# Substitutions in a nanobody against an ArsR regulatory protein

The target was the regulatory protein ArsR from Actinomycetes: MQRVPRLSKPPTMPEGVLAIIDAIGNSARTEILRHLSLRAMSAPELAKAIGVDPSQVRRHLSALEDRGLVTADHPRGDRRAKGRVVLWETDPARAEEVGKIWIDYVTGRHSPDTAQDR

The starting binder was a nanobody, numbered sequentially along its chain: ELQLVESGGGLVQAGGSLTVSCAASGDDFRLYIMGWSRQAPGKERELVAEIKGTGRAYYADTVKGRFTISRDNAKNTLYLQMNSLKPEDTAMYYCAADKRTITGGRDLHWGQGTQVTVSG

The two are predicted to dock like this:
Amino acid sequence: MQRVPRLSKPPTMPEGVLAIIDAIGNSARTEILRHLSLRAMSAPELAKAIGVDPSQVRRHLSALEDRGLVTADHPRGDRRAKGRVVLWETDPARAEEVGKIWIDYVTGRHSPDTAQDR
Amino acid sequence: ELQLVESGGGLVQAGGSLTVSCAASGDDFRLYIMGWSRQAPGKERELVAEIKGTGRAYYADTVKGRFTISRDNAKNTLYLQMNSLKPEDTAMYYCAADKRTITGGRDLHWGQGTQVTVSG
């Protein structure tokens, strides 16, 4: 069976809305956000809980952190101390903001500010 | 654009206490990781403490047990309670607000700073 190529991104979609879909339109990332809303967890704990490879979980956490959706309990420069376990949590205010932008777009309530990179 | 104004710095005796404050306006305060950094003359700026919108805090080792960071999201205000002050705590203290944009950019703001001087 021929592989289906990845669909082109629609040119009509604002960059901010596309970035939201790229950030959270992934089942593994969505499950990470859900688990981290219930309690703070380490990357190995998350990997076990959602059945995803630990290196993939770390990649997802980095992408989510780059967008403010999760935070670590140590700054980036202070995560490598011997024996340190870094705990992650979802930022609920940011998750709500992201969700509202998506909802406003699809229901036609968006504004020029909704299209801005936030 | 988020604006930050520090206040409450001053001269205090060693062993004393002082609270510095930072008033924020112009954006949603809850979306920012808030923090205090300090810079002594001839030294590089160093992180003192951070606090997430959720209230989870981080402290540099040099201030653990002596300093408490807190935030009041209803008042858009960040605090640093400094106890058991030492002369080496003398520095300009800067408020910082740090947020990631949805495309992965960084939205970082600094106040002008408030001077804390510990004598004795």
């Amino acid at each position: 069976m021929q592989r289906v190529p990845r669909l082109s991104k629609p040119p009509t979609m604002p960059e901010g809305v596309l970035a939201i879909i790229d950030a959270i339109g992934n089942s593994a990332r969505t499950e990470i956000l859900r688990h981290l809303s219930l309690r703070a967890m380490s990357a190995p704990e998350l990997a076990k809980a959602i059945g995803v490879d630990p290196s993939q979980v770390r990649r997802h956490l980095s992408a989510l952190e780059d967008r403010g959706l999760v935070t670590a309990d140590h700054p980036r420069g202070d995560r490598r101390a011997k024996g340190r376990v870094v705990l992650w949590e979802t930022d609920p205010a940011r998750a709500e903001e992201v969700g509202k932008i998506w909802i406003d777009y699809v229901t036609g309530r968006h504004s020029p500010d909704t299209a801005q990179d936030r | 654009e988020l604006q930050l104004v520090e206040s409450g710095g001053g001269l205090v005796q060693a062993g004393g206490s002082l609270t510095v404050s930072c008033a924020a306006s112009g954006d949603d305060f809850r979306l920012y990781i808030m923090g205090w950094s300090r810079q002594a003359p001839g030294k590089e700026r160093e992180l003192v403490a951070e606090i997430k919108g959720t209230g989870r805090a981080y402290y540099a080792d040099t201030v653990k047990g002596r300093f408490t960071i807190s935030r009041d999201n209803a008042k858009n205000t960040l605090y640093l309670q400094m106890n058991s002050l030492k002369p080496e705590d003398t520095a300009m203290y800067y408020c910082a607000a740090d947020k990631r944009t949805i495309t992965g950019g960084r939205d970082l703001h600094w106040g002008q700073g408030t001077q804390v001087t510990v004598s004795g």

All structures and binding changes here were predicted by a model, not measured.

## Trial 1

The binder received tyrosine in place of Arg56, leucine in place of Tyr58 and arginine in place of Thr103. Arg56 had formed a salt bridge with target Glu89, while Tyr58 and Thr103 had hydrogen-bonded to target Asp78 and Asp117, respectively. The modelled interaction got much weaker. No reliable complex emerged, perhaps because polar bonds were disturbed across the interface.

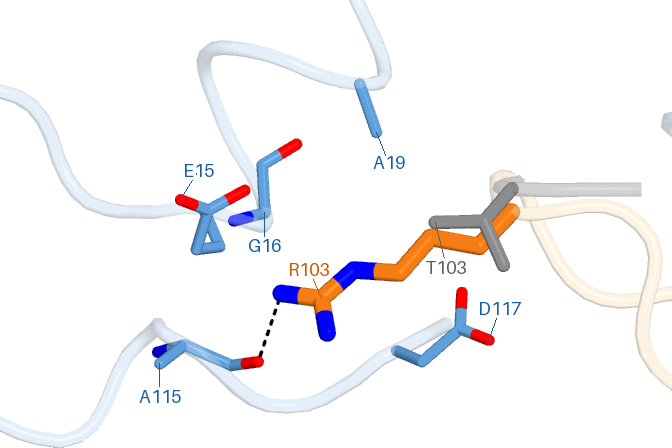
Arginine (orange) in place of binder Thr103 (gray), with target Glu15, Ala19 and Asp117 (blue). The close-ups each come from a single predicted structure, whose polar contacts are dashed; some don't hold up in repeat predictions, and the text doesn't count them.

## Trial 2

This trial put valine in place of Ile33, histidine in place of Lys52 and alanine in place of Gly104. Ile33 and Lys52 had rested against target Thr71, Lys52 also bonding to the target's Ala72 backbone; Gly104 had grazed target Asp66 and Arg67. The set was predicted to be damaging. Ala104 packed against that pair, but Val33 lost its contact and His52 the backbone bond, suggesting insufficient reach.

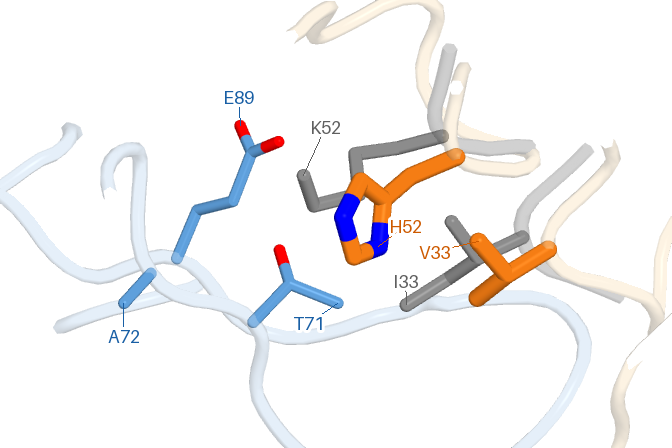
Histidine in place of Lys52 and valine in place of Ile33, with target Thr71 and Ala72.

## Trial 3

The substitutions were arginine in place of Lys52, serine in place of Thr54 and valine in place of Ile102. Lys52 had met target Thr71 and Ala72; Thr54, target Glu89 and Pro92; and Ile102, target Ala19, Ile20, Arg67, Asp117 and Arg118. The modelled interaction got stronger, and this became the working design.

Arg52 kept lysine's contacts and also reached target Asp73, Ser54 retained the hydrogen bond to Glu89, and Val102 added packing against target Gly16 and Asp117. Arginine's broader tip may have helped, though no substitution was isolated.

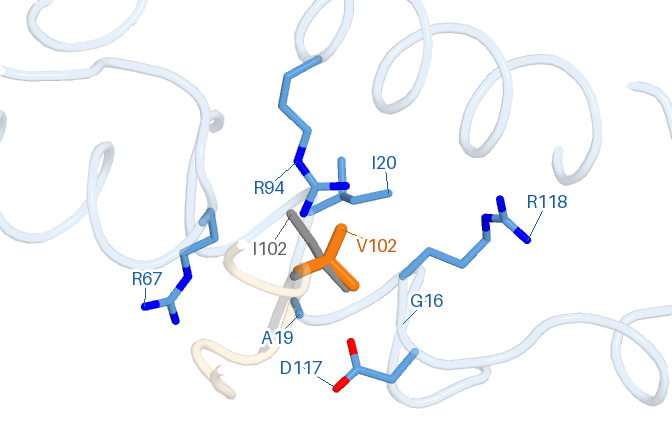
Valine in place of Ile102, with target Gly16, Ala19 and Ile20.

## Trial 4

Histidine went in place of Arg30, which had touched target Ala93, and arginine in place of Tyr58, which had lain against target His74, Pro75 and Asp78. The pair was predicted to be severely damaging. The binder could not be placed reliably; that target loop may need an aromatic ring against it.

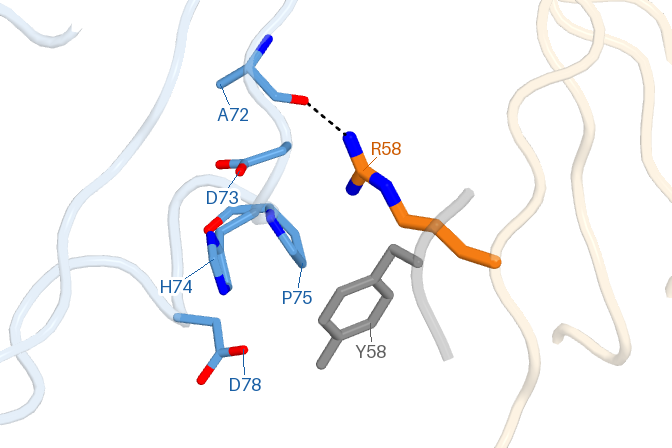
Arginine in place of Tyr58, with target His74, Pro75 and Asp78.

## Trial 5

The binder took arginine in place of Gly55 and glutamate in place of Leu108, neither of which had consistently touched the target. A much weaker modelled interaction followed. The new residues made no lasting contact either, and binder Ile33 left target Thr71. The contacts hardly explain so large a loss.

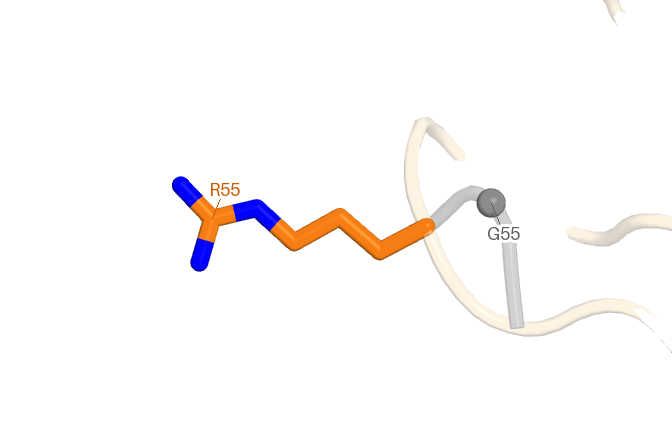
Arginine in place of Gly55, with no target residue near enough to draw.

## Trial 6

This variant carried glycine in place of Arg52 and glutamate in place of Arg106. Arg52 had spanned target Thr71 to Asp73, whereas Arg106 had no regular target partner. The modelled interaction weakened greatly, leaving the binding geometry uncertain. Removing the whole side chain at 52 plausibly cost an anchor, although the charge reversal could also have mattered.

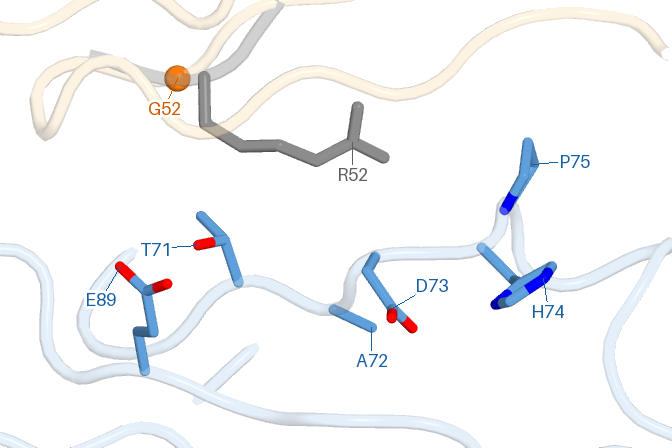
Glycine in place of Arg52, with target Thr71, Ala72 and Asp73.

## Trial 7

Aspartate was put in place of Thr101 and isoleucine in place of Thr103. Both threonines had hydrogen-bonded to target Asp117. The prediction was heavy damage. Asp101 made a backbone bond to target Arg94 and Ile103 touched target Glu15, but neither held Asp117, and binder Val102 lost its bond there too. That carboxylate probably prefers hydroxyls to another acid or a hydrocarbon.

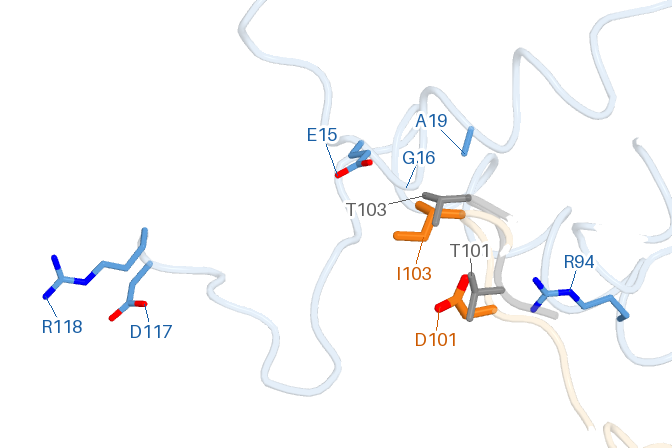
Isoleucine in place of Thr103 and aspartate in place of Thr101, with target Glu15, Arg94 and Asp117.

## Trial 8

The trial combined lysine in place of Arg30, tryptophan in place of Arg52 and glutamine in place of Val102. The old residues had touched, respectively, target Ala93, the Thr71 to Asp73 stretch, and a patch including Ala19 and Ile20. The modelled interaction became far weaker. With no dependable structure, crowding at 52 and polarity at 102 remain only possible causes.

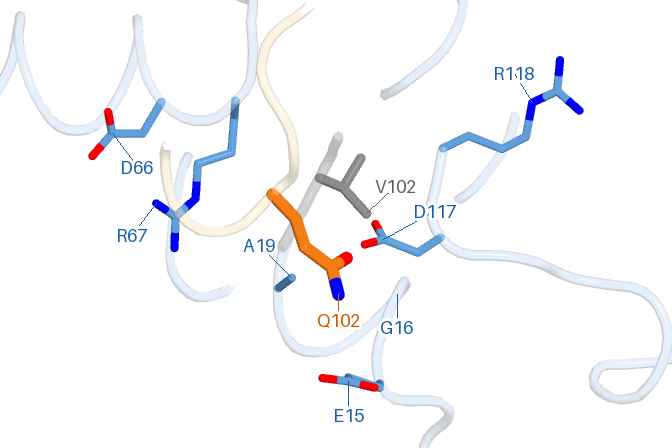
Glutamine in place of Val102, overlaid on the earlier design's pose, with target Ala19, Arg67 and Asp117.

## Trial 9

Next came asparagine in place of Tyr58 and glycine in place of Thr103, the hydrogen-bond partners of target Asp78 and Asp117. Together they were predicted to be highly damaging. The model found no convincing arrangement, possibly because the smaller residues gave up both packing surface and hydroxyl groups.

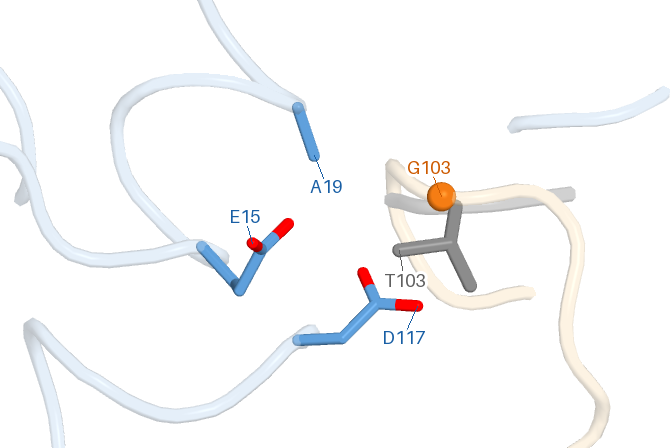
Glycine in place of Thr103, with target Glu15, Ala19 and Asp117.

## Trial 10

The binder received threonine in place of Arg56 and isoleucine in place of Val102. Arg56 had touched target Asp73 and paired its charge with target Glu89; Val102 had sat against the target patch around Ala19 and Ile20. The combination was predicted to be advantageous and became the working design.

Thr56 still touched Asp73 and now hydrogen-bonded to Glu89. The restored Ile102 kept target Gly16, Ile20 and Arg118 but lost Ala19 and a backbone bond to target Arg67. A compact hydroxyl may suit Glu89 as well as a flexible cation does, but either substitution could have supplied the gain.

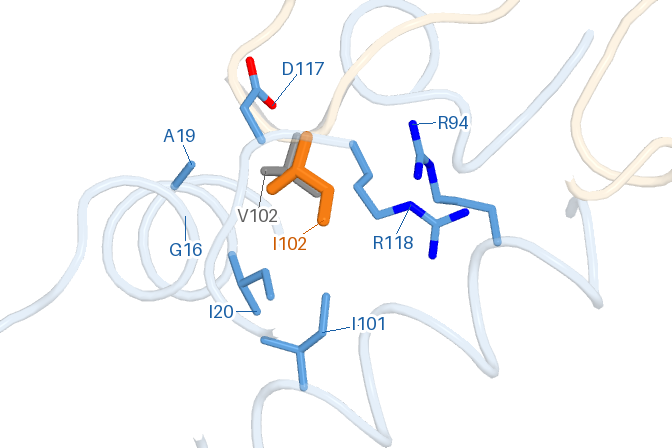
Isoleucine in place of Val102, with target Gly16, Ile20 and Arg118.

## Trial 11

Glutamine went in place of both Lys99 and Thr101. Lys99 had sat near the similarly charged target Arg118, and Thr101 had bonded to target Asp117. The modelled interaction weakened sharply, and no trustworthy pose remained. Any relief of repulsion may have been outweighed by losing threonine's short, well-placed side chain.

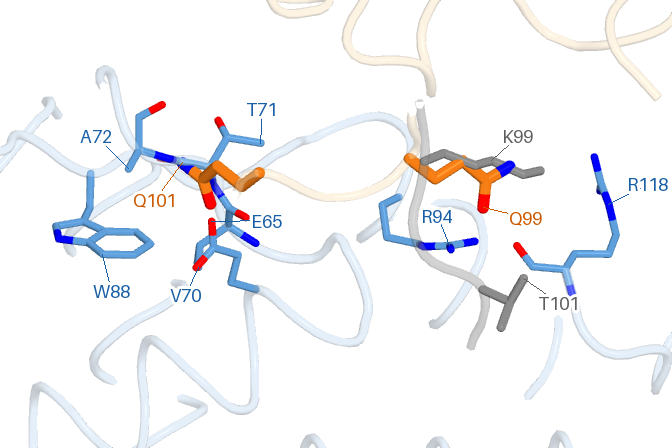
Glutamine in place of Thr101 and Lys99, overlaid on the earlier design's pose, with target Glu65, Arg94 and Arg118.

## Trial 12

The substitutions were valine in place of both Ser54 and Tyr58, and glutamate in place of Ile102. Ser54 had bonded to target Glu89 and Tyr58 to target Asp78, while Ile102 had packed against target Ile20. Severe damage was predicted. The binder's position was unresolved; lost hydroxyls and a charge facing a nonpolar patch are both plausible reasons.

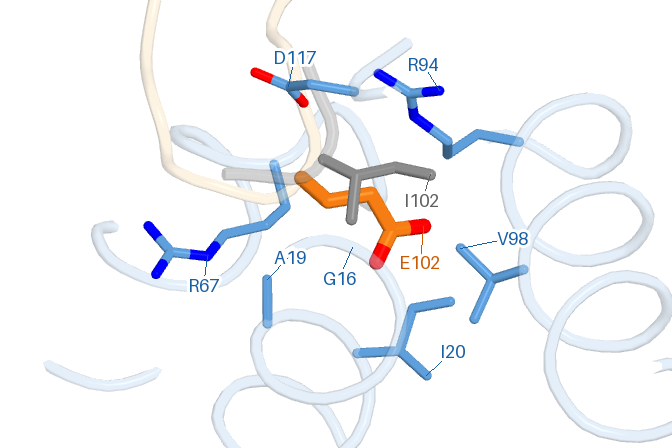
Glutamate in place of Ile102, overlaid on the earlier design's pose, with target Ala19, Ile20 and Asp117.

## Trial 13

This trial put glutamate in place of Arg30, a neighbor of target Ala93, and isoleucine in place of Ser54, a partner of target Glu89. The modelled interaction got much weaker. Glu30 only brushed Ala93, and Ile54 packed against target Glu89 and Pro92 without hydrogen bonding. Serine and threonine had both made that bond, suggesting that the hydroxyl mattered more than bulk.

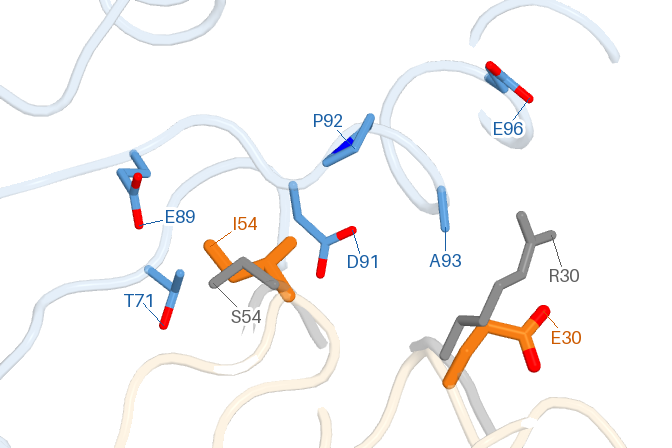
Isoleucine in place of Ser54 and glutamate in place of Arg30, with target Glu89, Pro92 and Ala93.

## Trial 14

The variant had threonine in place of Ala57, valine in place of Ile102 and glutamate in place of Arg106. Ala57 had grazed target Asp73, Ile102 had met target Gly16, Ile20 and Arg118, and Arg106 had lacked a steady partner. The set was predicted to be very damaging.

Val102 regained its earlier contacts and the others added none, so the contacts do not explain the result. Since valine had served in a previous working design, an indirect effect of Thr57 or Glu106 seems possible.

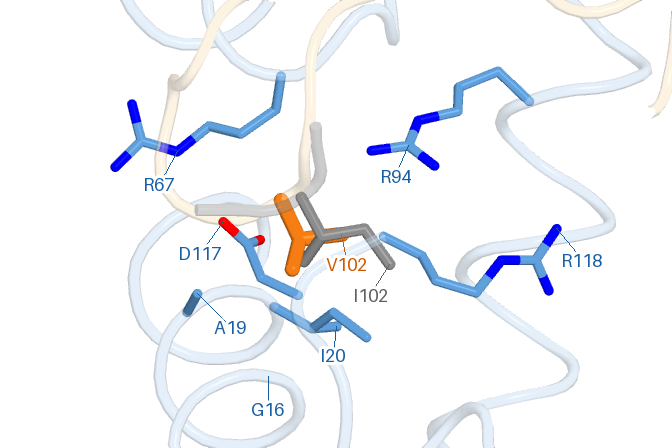
Valine in place of Ile102, with target Ala19, Ile20 and Arg67.

## Trial 15

Arginine went in place of Glu50, which had skimmed target Pro75, and lysine in place of Arg52, which had covered target Thr71 to Asp73. The modelled interaction was far weaker. Arg50 still scarcely reached Pro75, while Lys52 left Asp73 but gained hydrogen bonding to Thr71 and a salt bridge with target Glu89. Those contacts look favorable, so the charge reversal at 50 may have contributed.

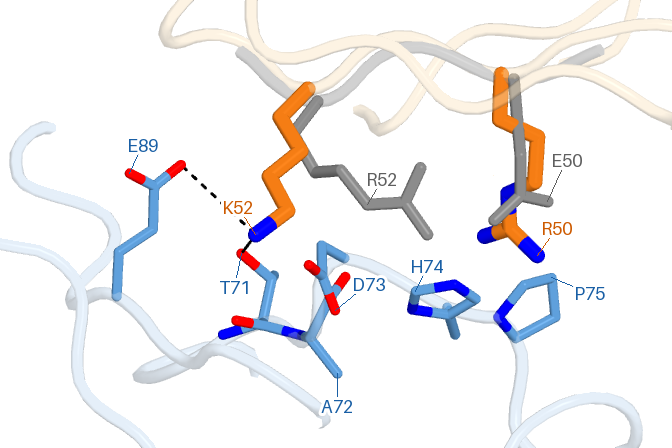
Lysine in place of Arg52 and arginine in place of Glu50, with target Thr71, Pro75 and Glu89.

## Trial 16

The binder took lysine in place of Arg30, phenylalanine in place of Arg52 and histidine in place of Thr103. Arg30 had touched target Ala93, Arg52 had bonded to the target's Ala72 backbone, and Thr103 to target Asp117. The changes were predicted to be strongly damaging and yielded no credible complex. Phenylalanine's side chain cannot donate a hydrogen bond, and histidine may have fitted poorly beside Asp117.

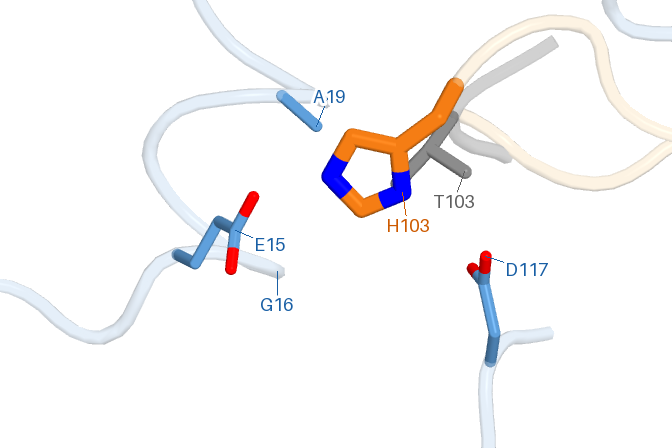
Histidine in place of Thr103, with target Glu15, Ala19 and Asp117.

## Trial 17

Leucine was tried in place of Arg30, beside target Ala93, with methionine in place of Arg100, which had lain along target Asp66 to Gly68, near target Arg76. The modelled interaction got weaker. Leu30 kept Ala93, and Met100 kept a backbone bond to target Arg94 but lost Gly68. Packing also slipped at binder Ile33 and Thr103, perhaps outweighing any reduced repulsion from Arg76.

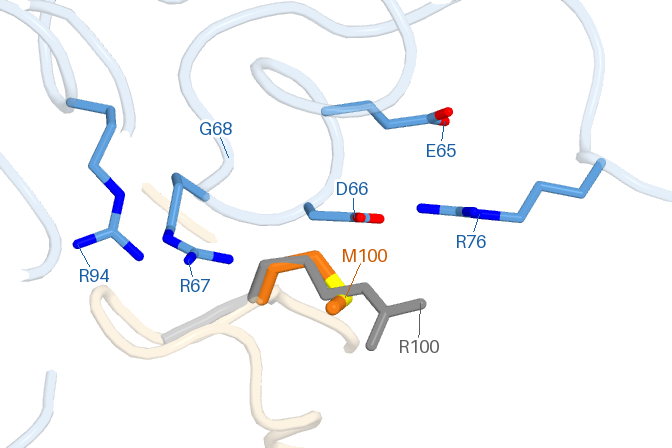
Methionine in place of Arg100, with target Asp66, Arg67, Gly68 and Arg76.

## Trial 18

This trial combined arginine in place of Leu31, aspartate in place of Thr101 and asparagine in place of Gly104. Leu31 had packed against target Ala93 and Arg94, Thr101 had bonded to target Asp117, and Gly104 had brushed target Asp66 and Arg67. The modelled interaction weakened greatly. The binder shifted, leaving all three new residues with little or no contact. Like charges introduced near Arg94 and Asp117 may have displaced it.

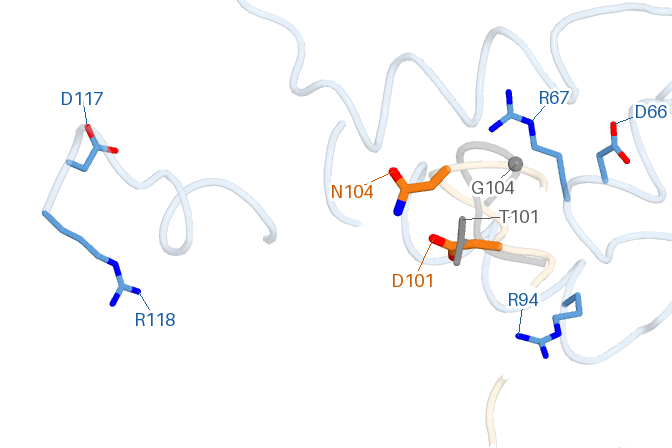
Aspartate in place of Thr101 and asparagine in place of Gly104, with target Asp66, Arg67 and Asp117.

## What the predictions favor

The best design came from trial 10: ELQLVESGGGLVQAGGSLTVSCAASGDDFRLYIMGWSRQAPGKERELVAEIRGSGTAYYADTVKGRFTISRDNAKNTLYLQMNSLKPEDTAMYYCAADKRTITGGRDLHWGQGTQVTVSG

It differed from the start by Arg52, Ser54 and Thr56, and its confidently modelled interaction was much stronger.

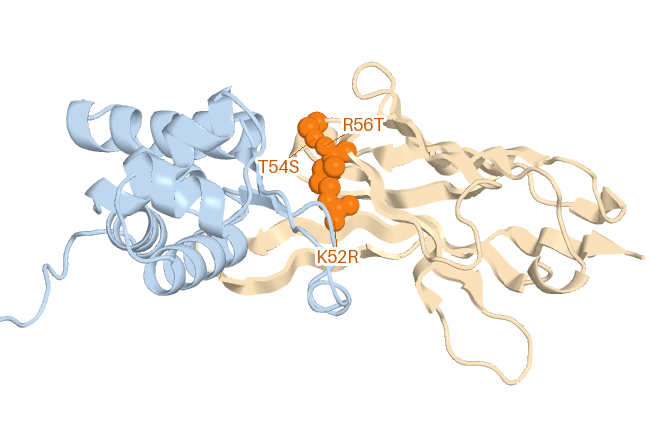
The final complex, with the target pale blue, the binder pale orange and side chains that differ from the start as orange spheres.

Because substitutions always came in groups, preferences at single positions are inferences. In the binder's CDR2, the predictions favor arginine at 52 along target Thr71 to Asp73, small hydroxyl side chains at 54 and 56 for target Glu89, and tyrosine at 58 against target His74, Pro75 and Asp78.

In CDR3, they favor threonines at 101 and 103 bonding to target Asp117, with a branched nonpolar residue at 102 against target Ile20 and arginine at 100 along target Asp66 to Gly68. In CDR1, binder Arg30 and Leu31 packed against target Ala93, and binder Ile33 against target Thr71.

The predictions argue against removing those hydroxyls, putting glycine or a ring at 52, making 102 polar, or placing an acid beside target Asp117. Charge changes at binder positions with little target contact also accompanied large predicted losses, so those positions should not be assumed free to vary.